A tryptophan on a helix near the C terminus is the landmark of this site on bacterial GDP-mannose mannosyl hydrolase. A leucine follows it, and nearby strands and loops supply a mix of nonpolar and charged side chains.

Target sequence: MAVVTGVGVIIVNPQGEILLGKRCGRHAPFWSIPGGHLDAGETFEQCAQREIAEETGLLIDAPRFVGVSNNLQTWRAEGKHTVSVCLQVAHPGGQAELKEPDKCAEWRWCSPEHLPEPHFEASRTAIRLWLSGQAYLPNA

Starting nanobody: QLQLVESGGGLVQAGGSMRLSCAASGTIRYYSMGWHRQAPGKQRELVAKIRFSFTFYDDSVKGRFTISRDNTKNTVYLQMNSLKVEDTAVYYCAAASLADADFEYWGQGTQVTVSS

The two are predicted to dock like this:
């Protein structure tokens, strides 16, 4: 089973809130930052721009590196092993649209200190990296 | 545009304590706030940073320095204890919006001199 690289994007508005999506389907009702899998040949920034446009219609510019996470909790729970590259970016303006309504039921601006539950652990880890300024948190 | 003014610097003997303050011209609630320092002949370096309730300290000051802030007074503090001659530098207050990765707003600096 392959280890997959994901890109997660922390989109931040002027009030310091971050954009979170509520999942539909298999992972309902978990909340997470937007993102997706890195395609062959993409930079992390290209992946972020593509995934955010596909999911929300937002056109982000110049996302900046936050950190990386080795997502072993989803491996233990679901047999899926991802490594996530986490990026941050300023909200470009406009409203996030439900472009993929079969995957996401809702976009919400949330305080990073009061995350909606239940929350995907990879997303929680990305937000922790962003809040603390650490590039990596070792697995226990 | 956020303006930052540092105060509280001066001369102190090694082993002593000093508290720096940084008054902001507007709300700091939506900013990551930091203290940097620049010693003679050296590059400016991050000393401490605070973002929401999370703090970061350079290894050289861990356990001796404490960053804090009062969002109602729009003020950031650096409590410096057990001061060493090596802490002699100009100390700058800085702010980065939470949407940006880099510190964008800077104060003019306050001199801290630690004598042996």
């Amino acid at each position: 089973m392959a280890v997959v690289t994901g890109v997660g994007v922390i989109i931040v508005n002027p009030q310091g809130e971050i954009l979170l999506g509520k999942r539909c389907g298999r992972h309902a009702p978990f909340w997470s930052i937007p993102g997706g899998h890195l395609d062959a040949g993409e930079t992390f920034e290209q992946c972020a721009q593509r995934e955010i446009a596909e999911e929300t219609g937002l056109l982000i510019d110049a996302p900046r590196f936050v950190g990386v996470s080795n997502n072993l909790q989803t491996w233990r729970a679901e047999g899926k092993h991802t490594v996530s590259v986490c990026l941050q970016v300023a909200h470009p303006g406009g409203q996030a649209e439900l472009k993929e309504p079969d995957k996401c039921a809702e976009w919400r601006w949330c305080s990073p200190e009061h995350l909606p539950e239940p929350h995907f652990e990879a997303s929680r880890t990305a937000i922790r990296l962003w809040l603390s300024g650490q590039a990596y948190l070792p697995n226990a | 545009q956020l303006q930052l003014v540092e105060s509280g610097g001066g001369l102190v003997q090694a082993g002593g304590s000093m508290r720096l303050s940084c008054a902001a011209s507007g709300t700091i609630r939506y900013y990551s706030m930091g203290w940097h320092r620049q010693a003679p002949g050296k590059q400016r370096e991050l000393v401490a940073k605070i973002r929401f309730s999370f703090t970061f300290y350079d290894d050289s000051v861990k356990g001796r320095f404490t960053i804090s802030r009062d969002n109602t007074k729009n003020t950031v503090y650096l409590q410096m204890n057990s001061l060493k001659v090596e802490d002699t530098a100009v100390y700058y207050c800085a702010a980065a919006s939470l949407a940006d990765a880099d510190f964008e707003y800077w104060g003019q600096g306050t001199q801290v001199t630690v004598s042996s």

All structures and binding effects here came from computer prediction, with none measured at the bench. Numbering is sequential along each chain rather than by an antibody scheme. Every replacement was in the binder, and each variant was compared with the template, the best design at that point.

## Variant 1: position 98

The CDR3 replacement p.Leu98Gln was expected to reduce affinity sharply. The leucine had rested against target Gly16 and Trp130, and with glutamine no reliable binding arrangement emerged. A polar amide probably suited this nonpolar contact poorly.

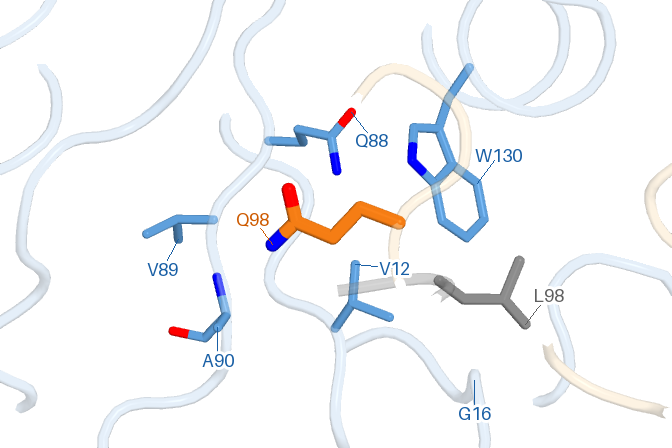
p.Leu98Gln overlaid on the template's pose, with the old side chain gray, the new one orange, and target residues including Gly16 and Trp130 blue. Each close-up shows one of several predicted models, with close polar atoms joined by dashes; only those that persist from model to model count as bonds in the text.

## Variant 2: positions 52 and 53

In CDR2, p.Phe52Ile/p.Ser53Thr was expected to reduce affinity greatly. The phenylalanine had covered target Pro112, Glu113, Trp130 and Leu131, while the serine hydrogen-bonded to Glu113. The variant could not be placed confidently, and either beta-branched newcomer might have been responsible.

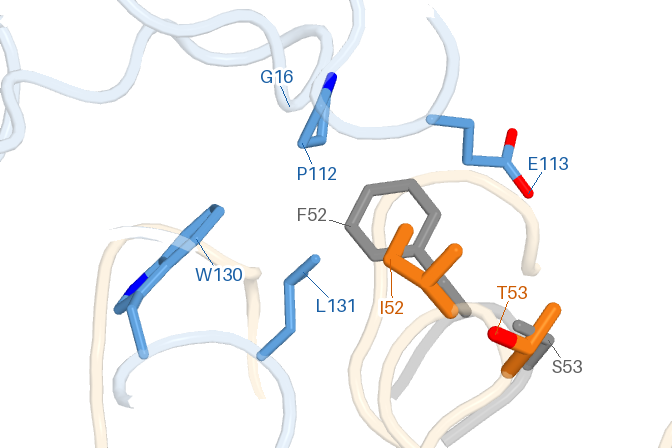
p.Phe52Ile/p.Ser53Thr beside target Pro112, Glu113, Trp130 and Leu131.

## Variant 3: positions 54 and 56

The pair p.Phe54Tyr/p.Phe56Asn was expected to enhance affinity and became the template. Tyrosine kept the ring against target Leu131 and Ser132. Asparagine brushed target Ser132 and Gly133, where phenylalanine had made no lasting contact, although binder Leu98 lost touch with target Trp130. More polar groups may have suited this edge of CDR2, but neither replacement was tested alone.

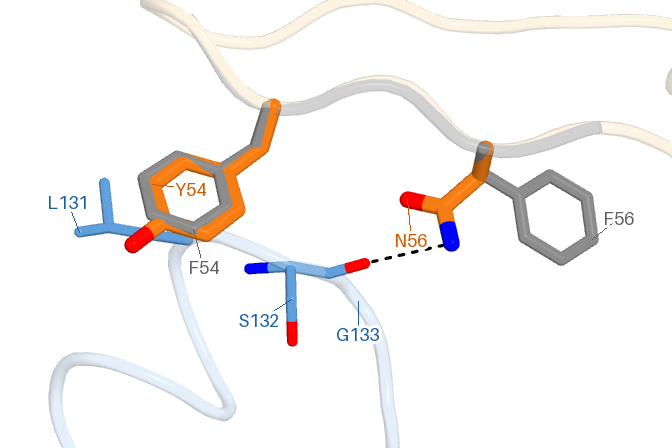
p.Phe54Tyr/p.Phe56Asn near target Leu131, Ser132 and Gly133.

## Variant 4: positions 97 and 101

Back in CDR3, p.Ser97Leu/p.Ala101Gly was expected to reduce affinity severely. The serine had no stable target partner, the alanine had leaned on target Arg64, and the new complex was too uncertain to interpret. Leucine's bulk or glycine's flexibility could have disturbed the loop.

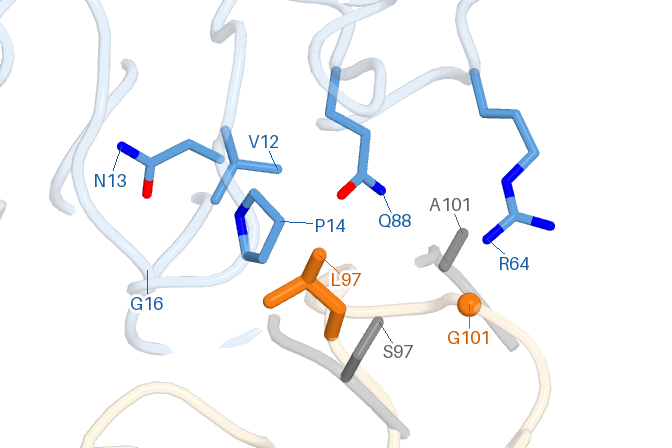
p.Ser97Leu/p.Ala101Gly with target Val12, Pro14, Arg64 and Gln88.

## Variant 5: position 98

With p.Leu98Val, reduced affinity was expected. Leucine had sat firmly against target Gly16, whereas valine only grazed Val12, Gly16, Gln88 and Trp130. Binder Ala101 also left target Arg64. Being nonpolar was apparently insufficient without leucine's reach.

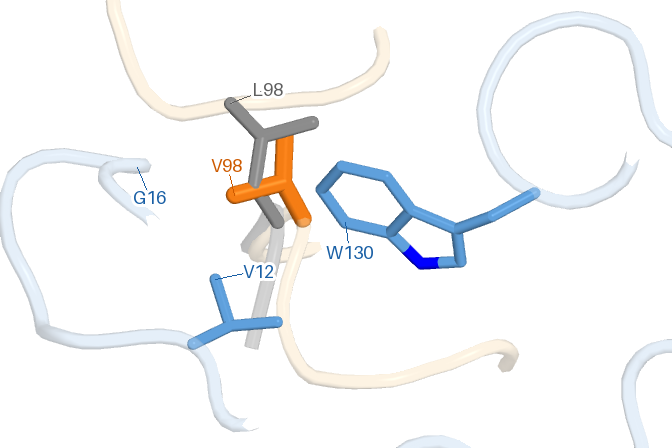
p.Leu98Val facing target Val12, Gly16 and Trp130.

## Variant 6: position 51

The CDR2 replacement p.Arg51Ser was expected to reduce affinity. Arginine had hydrogen-bonded to the backbone of target Trp130 and lain against both it and Leu131. Serine, probably too short for either job, merely skimmed Leu131. Target Trp130 also lost binder Phe52 while regaining binder Leu98.

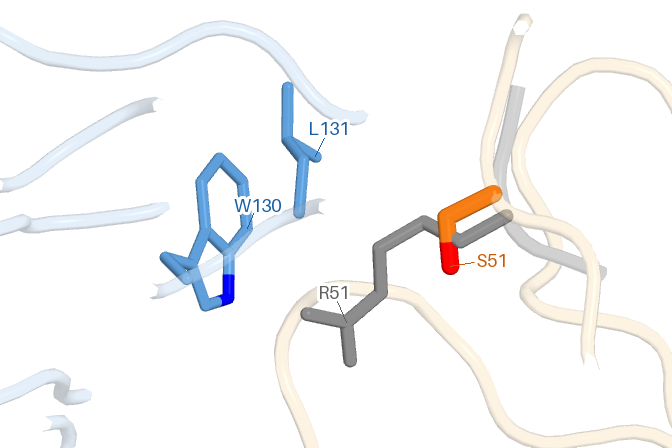
p.Arg51Ser next to target Trp130 and Leu131.

## Variant 7: position 99

A large reduction in affinity was expected from p.Ala99His. This CDR3 alanine had nestled against target strand residues Val12 and Ala90. Histidine kept Ala90 and added a backbone hydrogen bond to target Gln88, but lost Val12. Binder Leu98 and Ala101 lost their packing too, suggesting that the ring displaced the loop.

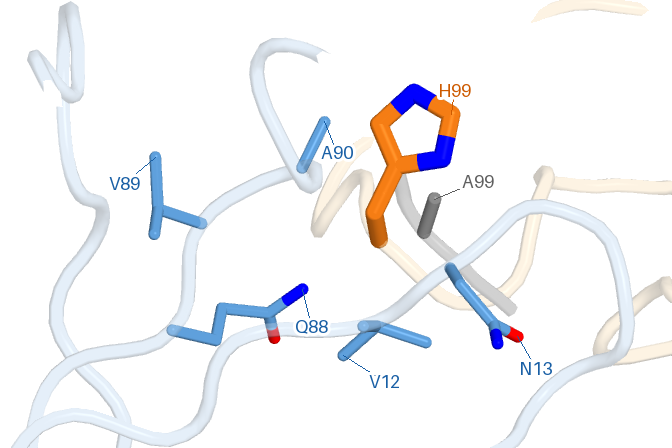
p.Ala99His among target Val12, Gln88 and Ala90.

## Variant 8: position 99

At the same spot, p.Ala99Trp was expected to reduce affinity drastically. Alanine's fit against target Val12 and Ala90 gave way to a complex with no dependable geometry. As with histidine, there seemed to be too little room for a ring.

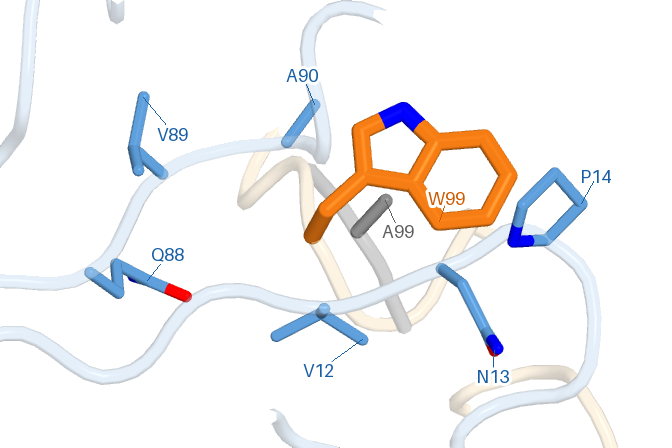
p.Ala99Trp with target Val12, Pro14, Gln88 and Ala90.

## Variant 9: positions 99 and 100

Together, p.Ala99Val/p.Asp100Leu were expected to reduce affinity. Valine retained alanine's partners and gained a backbone hydrogen bond to target Gln88, while leucine, like the aspartate, hardly engaged. Binder Ser53 added a backbone bond to target Glu113, but binder Arg51, Leu98 and Ala101 lost packing against target Trp130, Gly16 and Arg64, respectively. Those losses may have outweighed the new bonds.

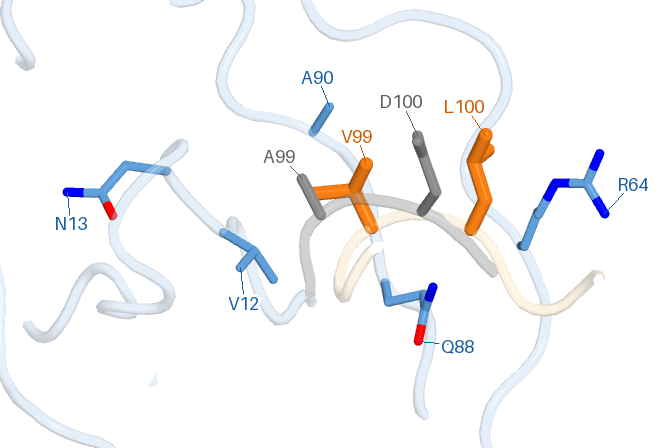
p.Ala99Val/p.Asp100Leu near target Val12, Arg64, Gln88 and Ala90.

## Variant 10: positions 56 and 102

The combination p.Asn56Glu/p.Asp102Trp was expected to reduce affinity steeply, and gave no trustworthy complex. It removed the aspartate's salt bridge to target Arg64 and put a charge where asparagine had brushed target Ser132 and Gly133. The two effects could not be separated.

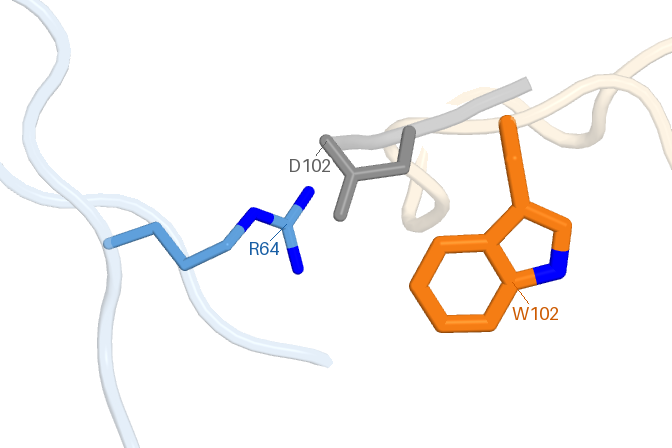
p.Asp102Trp beside target Arg64.

## Variant 11: position 99

For p.Ala99Asn, affinity was expected to stay about level, so the template kept alanine. Asparagine preserved packing on target Val12 and Ala90 and hydrogen-bonded to their backbones. CDR3 also gained backbone bonds to target Arg64 and Gln88, and contact with Trp130. However, binder Asp102 lost its salt bridge, and binder Arg51 and Phe52 stopped pressing on Trp130. Gains and losses plausibly cancelled.

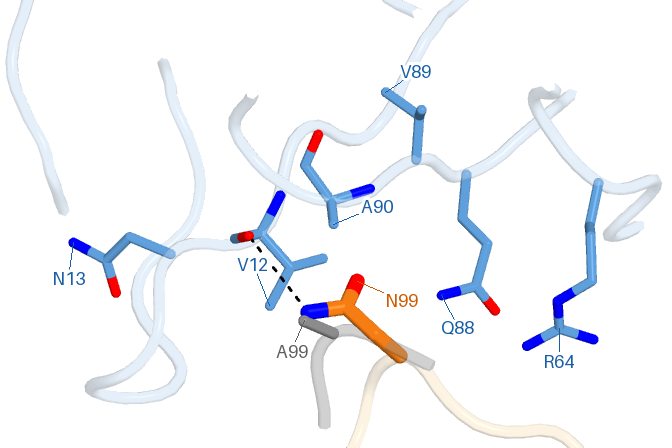
p.Ala99Asn among target Val12, Arg64, Gln88 and Ala90.

## Variant 12: positions 30 and 52

Spanning CDR1 and CDR2, p.Tyr30Asn/p.Phe52Gly was expected to reduce affinity. Asparagine kept tyrosine's contact with target Gln15 and hydrogen-bonded to the Pro14 backbone. Glycine shrank phenylalanine's broad footprint to a faint touch on target Glu113, and CDR3 released target Arg64. Binder Ser53 and Leu98 gained contacts with target Glu113 and Trp130, respectively, perhaps cushioning these losses.

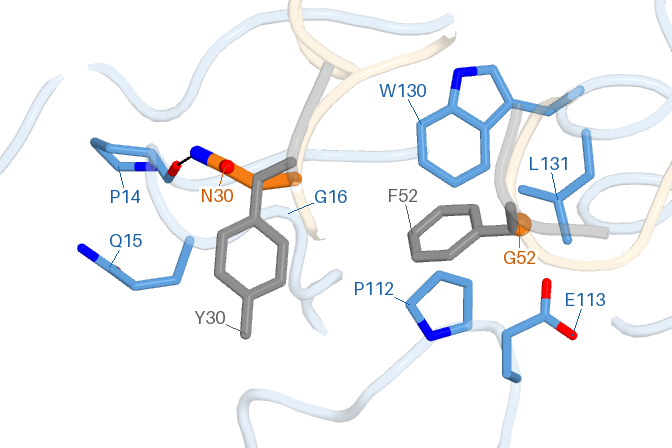
p.Tyr30Asn/p.Phe52Gly with target Pro14, Gln15, Glu113 and Trp130.

## Variant 13: position 52

On its own, p.Phe52Ile was expected to reduce affinity strongly. Isoleucine still met target Pro112, Glu113 and Leu131 but missed Trp130. That cannot fully explain the drop, since variant 11 lost the same contact without a net penalty. Its branched shape may have fitted poorly.

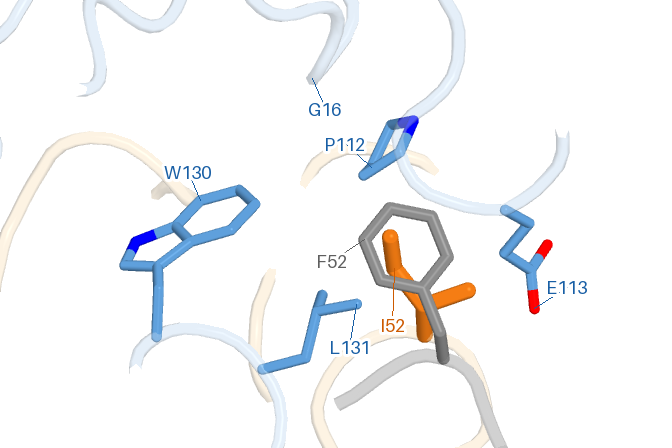
p.Phe52Ile facing target Pro112, Glu113, Trp130 and Leu131.

## Variant 14: position 55

The CDR2 replacement p.Thr55Pro was expected to enhance affinity greatly and was carried forward. Threonine had made no persistent contact, and proline only grazed target Ser132. Binder Phe52 gained target Gly16, while binder Tyr54 lost Ser132. These small shifts hardly explained the gain, but proline restricts the backbone and may have held the loop in a favorable shape.

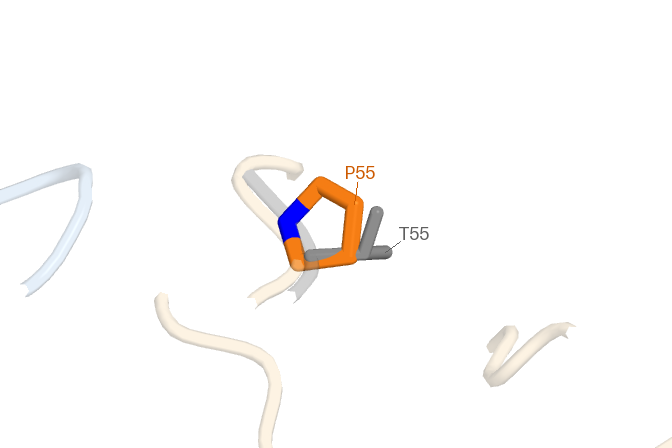
p.Thr55Pro, with no target residue near enough to draw.

## Variant 15: position 97

In CDR3, p.Ser97Pro was expected to enhance affinity, and it joined the template. Neither residue touched the target consistently, so contacts offered no explanation. Stiffening the loop just before binder Leu98 was one possibility.

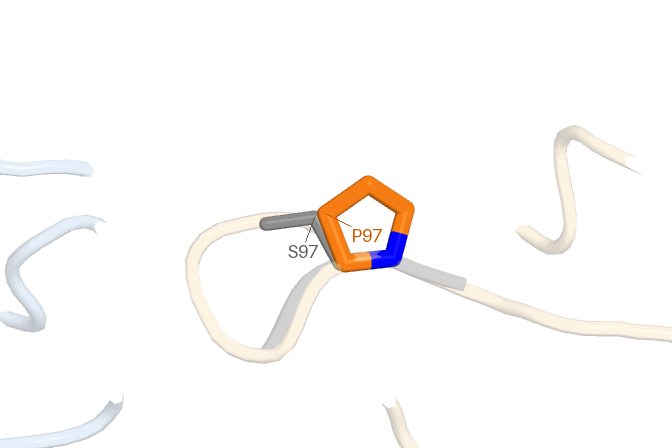
p.Ser97Pro, with no target residue within drawing range.

## Variant 16: positions 52 and 54

Reduced affinity was expected for p.Phe52Tyr/p.Tyr54Val. The new tyrosine traded packing on target Gly16 for a hydrogen bond to its backbone, keeping the ring's other partners. Valine retained target Leu131 and added Ser132, and binder Ser53 gained a backbone bond to target Glu113. The contacts did not explain the decline, though burying a hydroxyl or losing the ring at 54 might have.

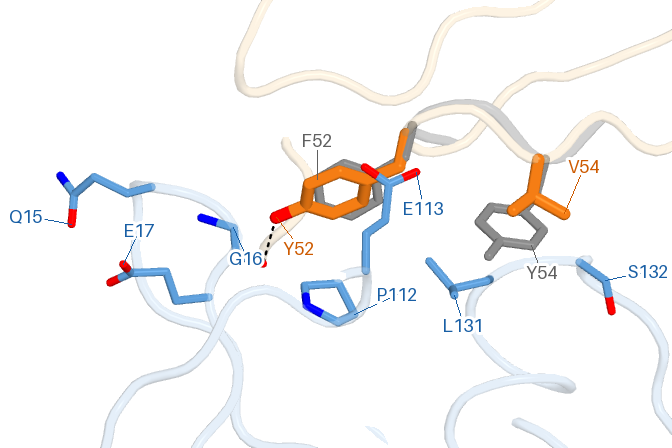
p.Phe52Tyr/p.Tyr54Val near target Gly16, Glu113, Leu131 and Ser132.

## Variant 17: position 51

The replacement p.Arg51Lys was expected to leave affinity essentially unchanged, and arginine stayed. Lysine reproduced the packing on target Trp130 and the hydrogen bond to its backbone, and also reached Leu131. Either long, positive side chain apparently served.

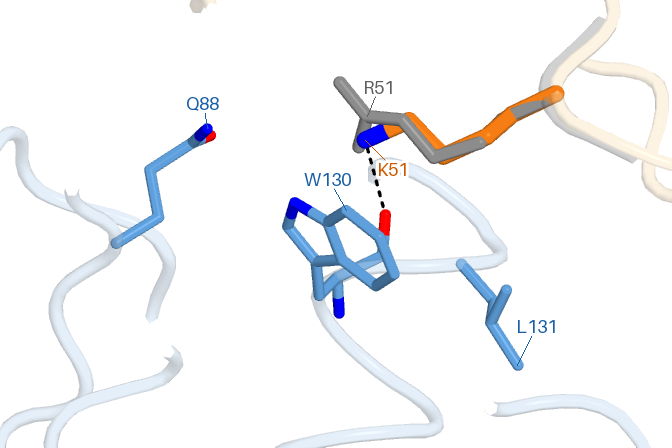
p.Arg51Lys beside target Gln88, Trp130 and Leu131.

## The best design and its lessons

The best design carried p.Phe54Tyr/p.Thr55Pro/p.Phe56Asn/p.Ser97Pro, together expected to enhance affinity greatly over the start. Its interface was confidently predicted, with binder Asn56 now hydrogen-bonded to the backbone of target Ser132.

Final sequence: QLQLVESGGGLVQAGGSMRLSCAASGTIRYYSMGWHRQAPGKQRELVAKIRFSYPNYDDSVKGRFTISRDNTKNTVYLQMNSLKVEDTAVYYCAAAPLADADFEYWGQGTQVTVSS

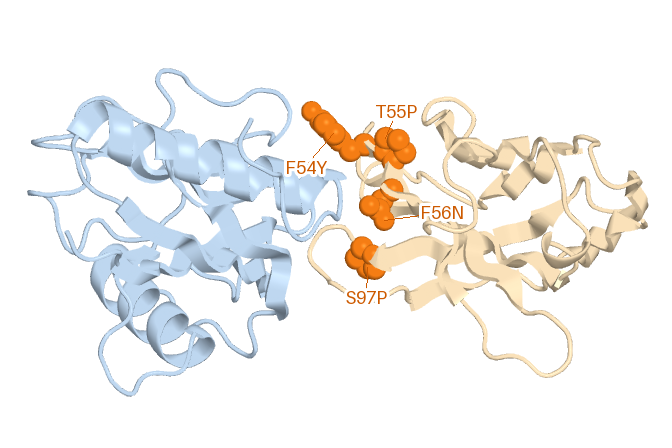
The whole final complex, with the target pale blue, the binder pale orange, and side chains differing from the start as orange spheres.

Around the target's Trp130 and Leu131, the predictions favored a binder with arginine or lysine at 51, phenylalanine at 52, and tyrosine at 54 paired with asparagine at 56. In CDR3, they favored leucine at 98 against target Gly16, and a compact alanine or asparagine at 99 against target Val12 and Ala90. Binder Tyr30 on target Gln15, Ser53 on target Glu113, and Ala101 and Asp102 on target Arg64 completed the interface, though none was varied alone. Prolines at binder positions 55 and 97 were favored despite little direct contact.

The predictions argued against serine at 51, isoleucine at 52, a shorter or polar residue at 98, and rings at 99. They also gave little reason to chase extra hydrogen bonds at the expense of existing packing.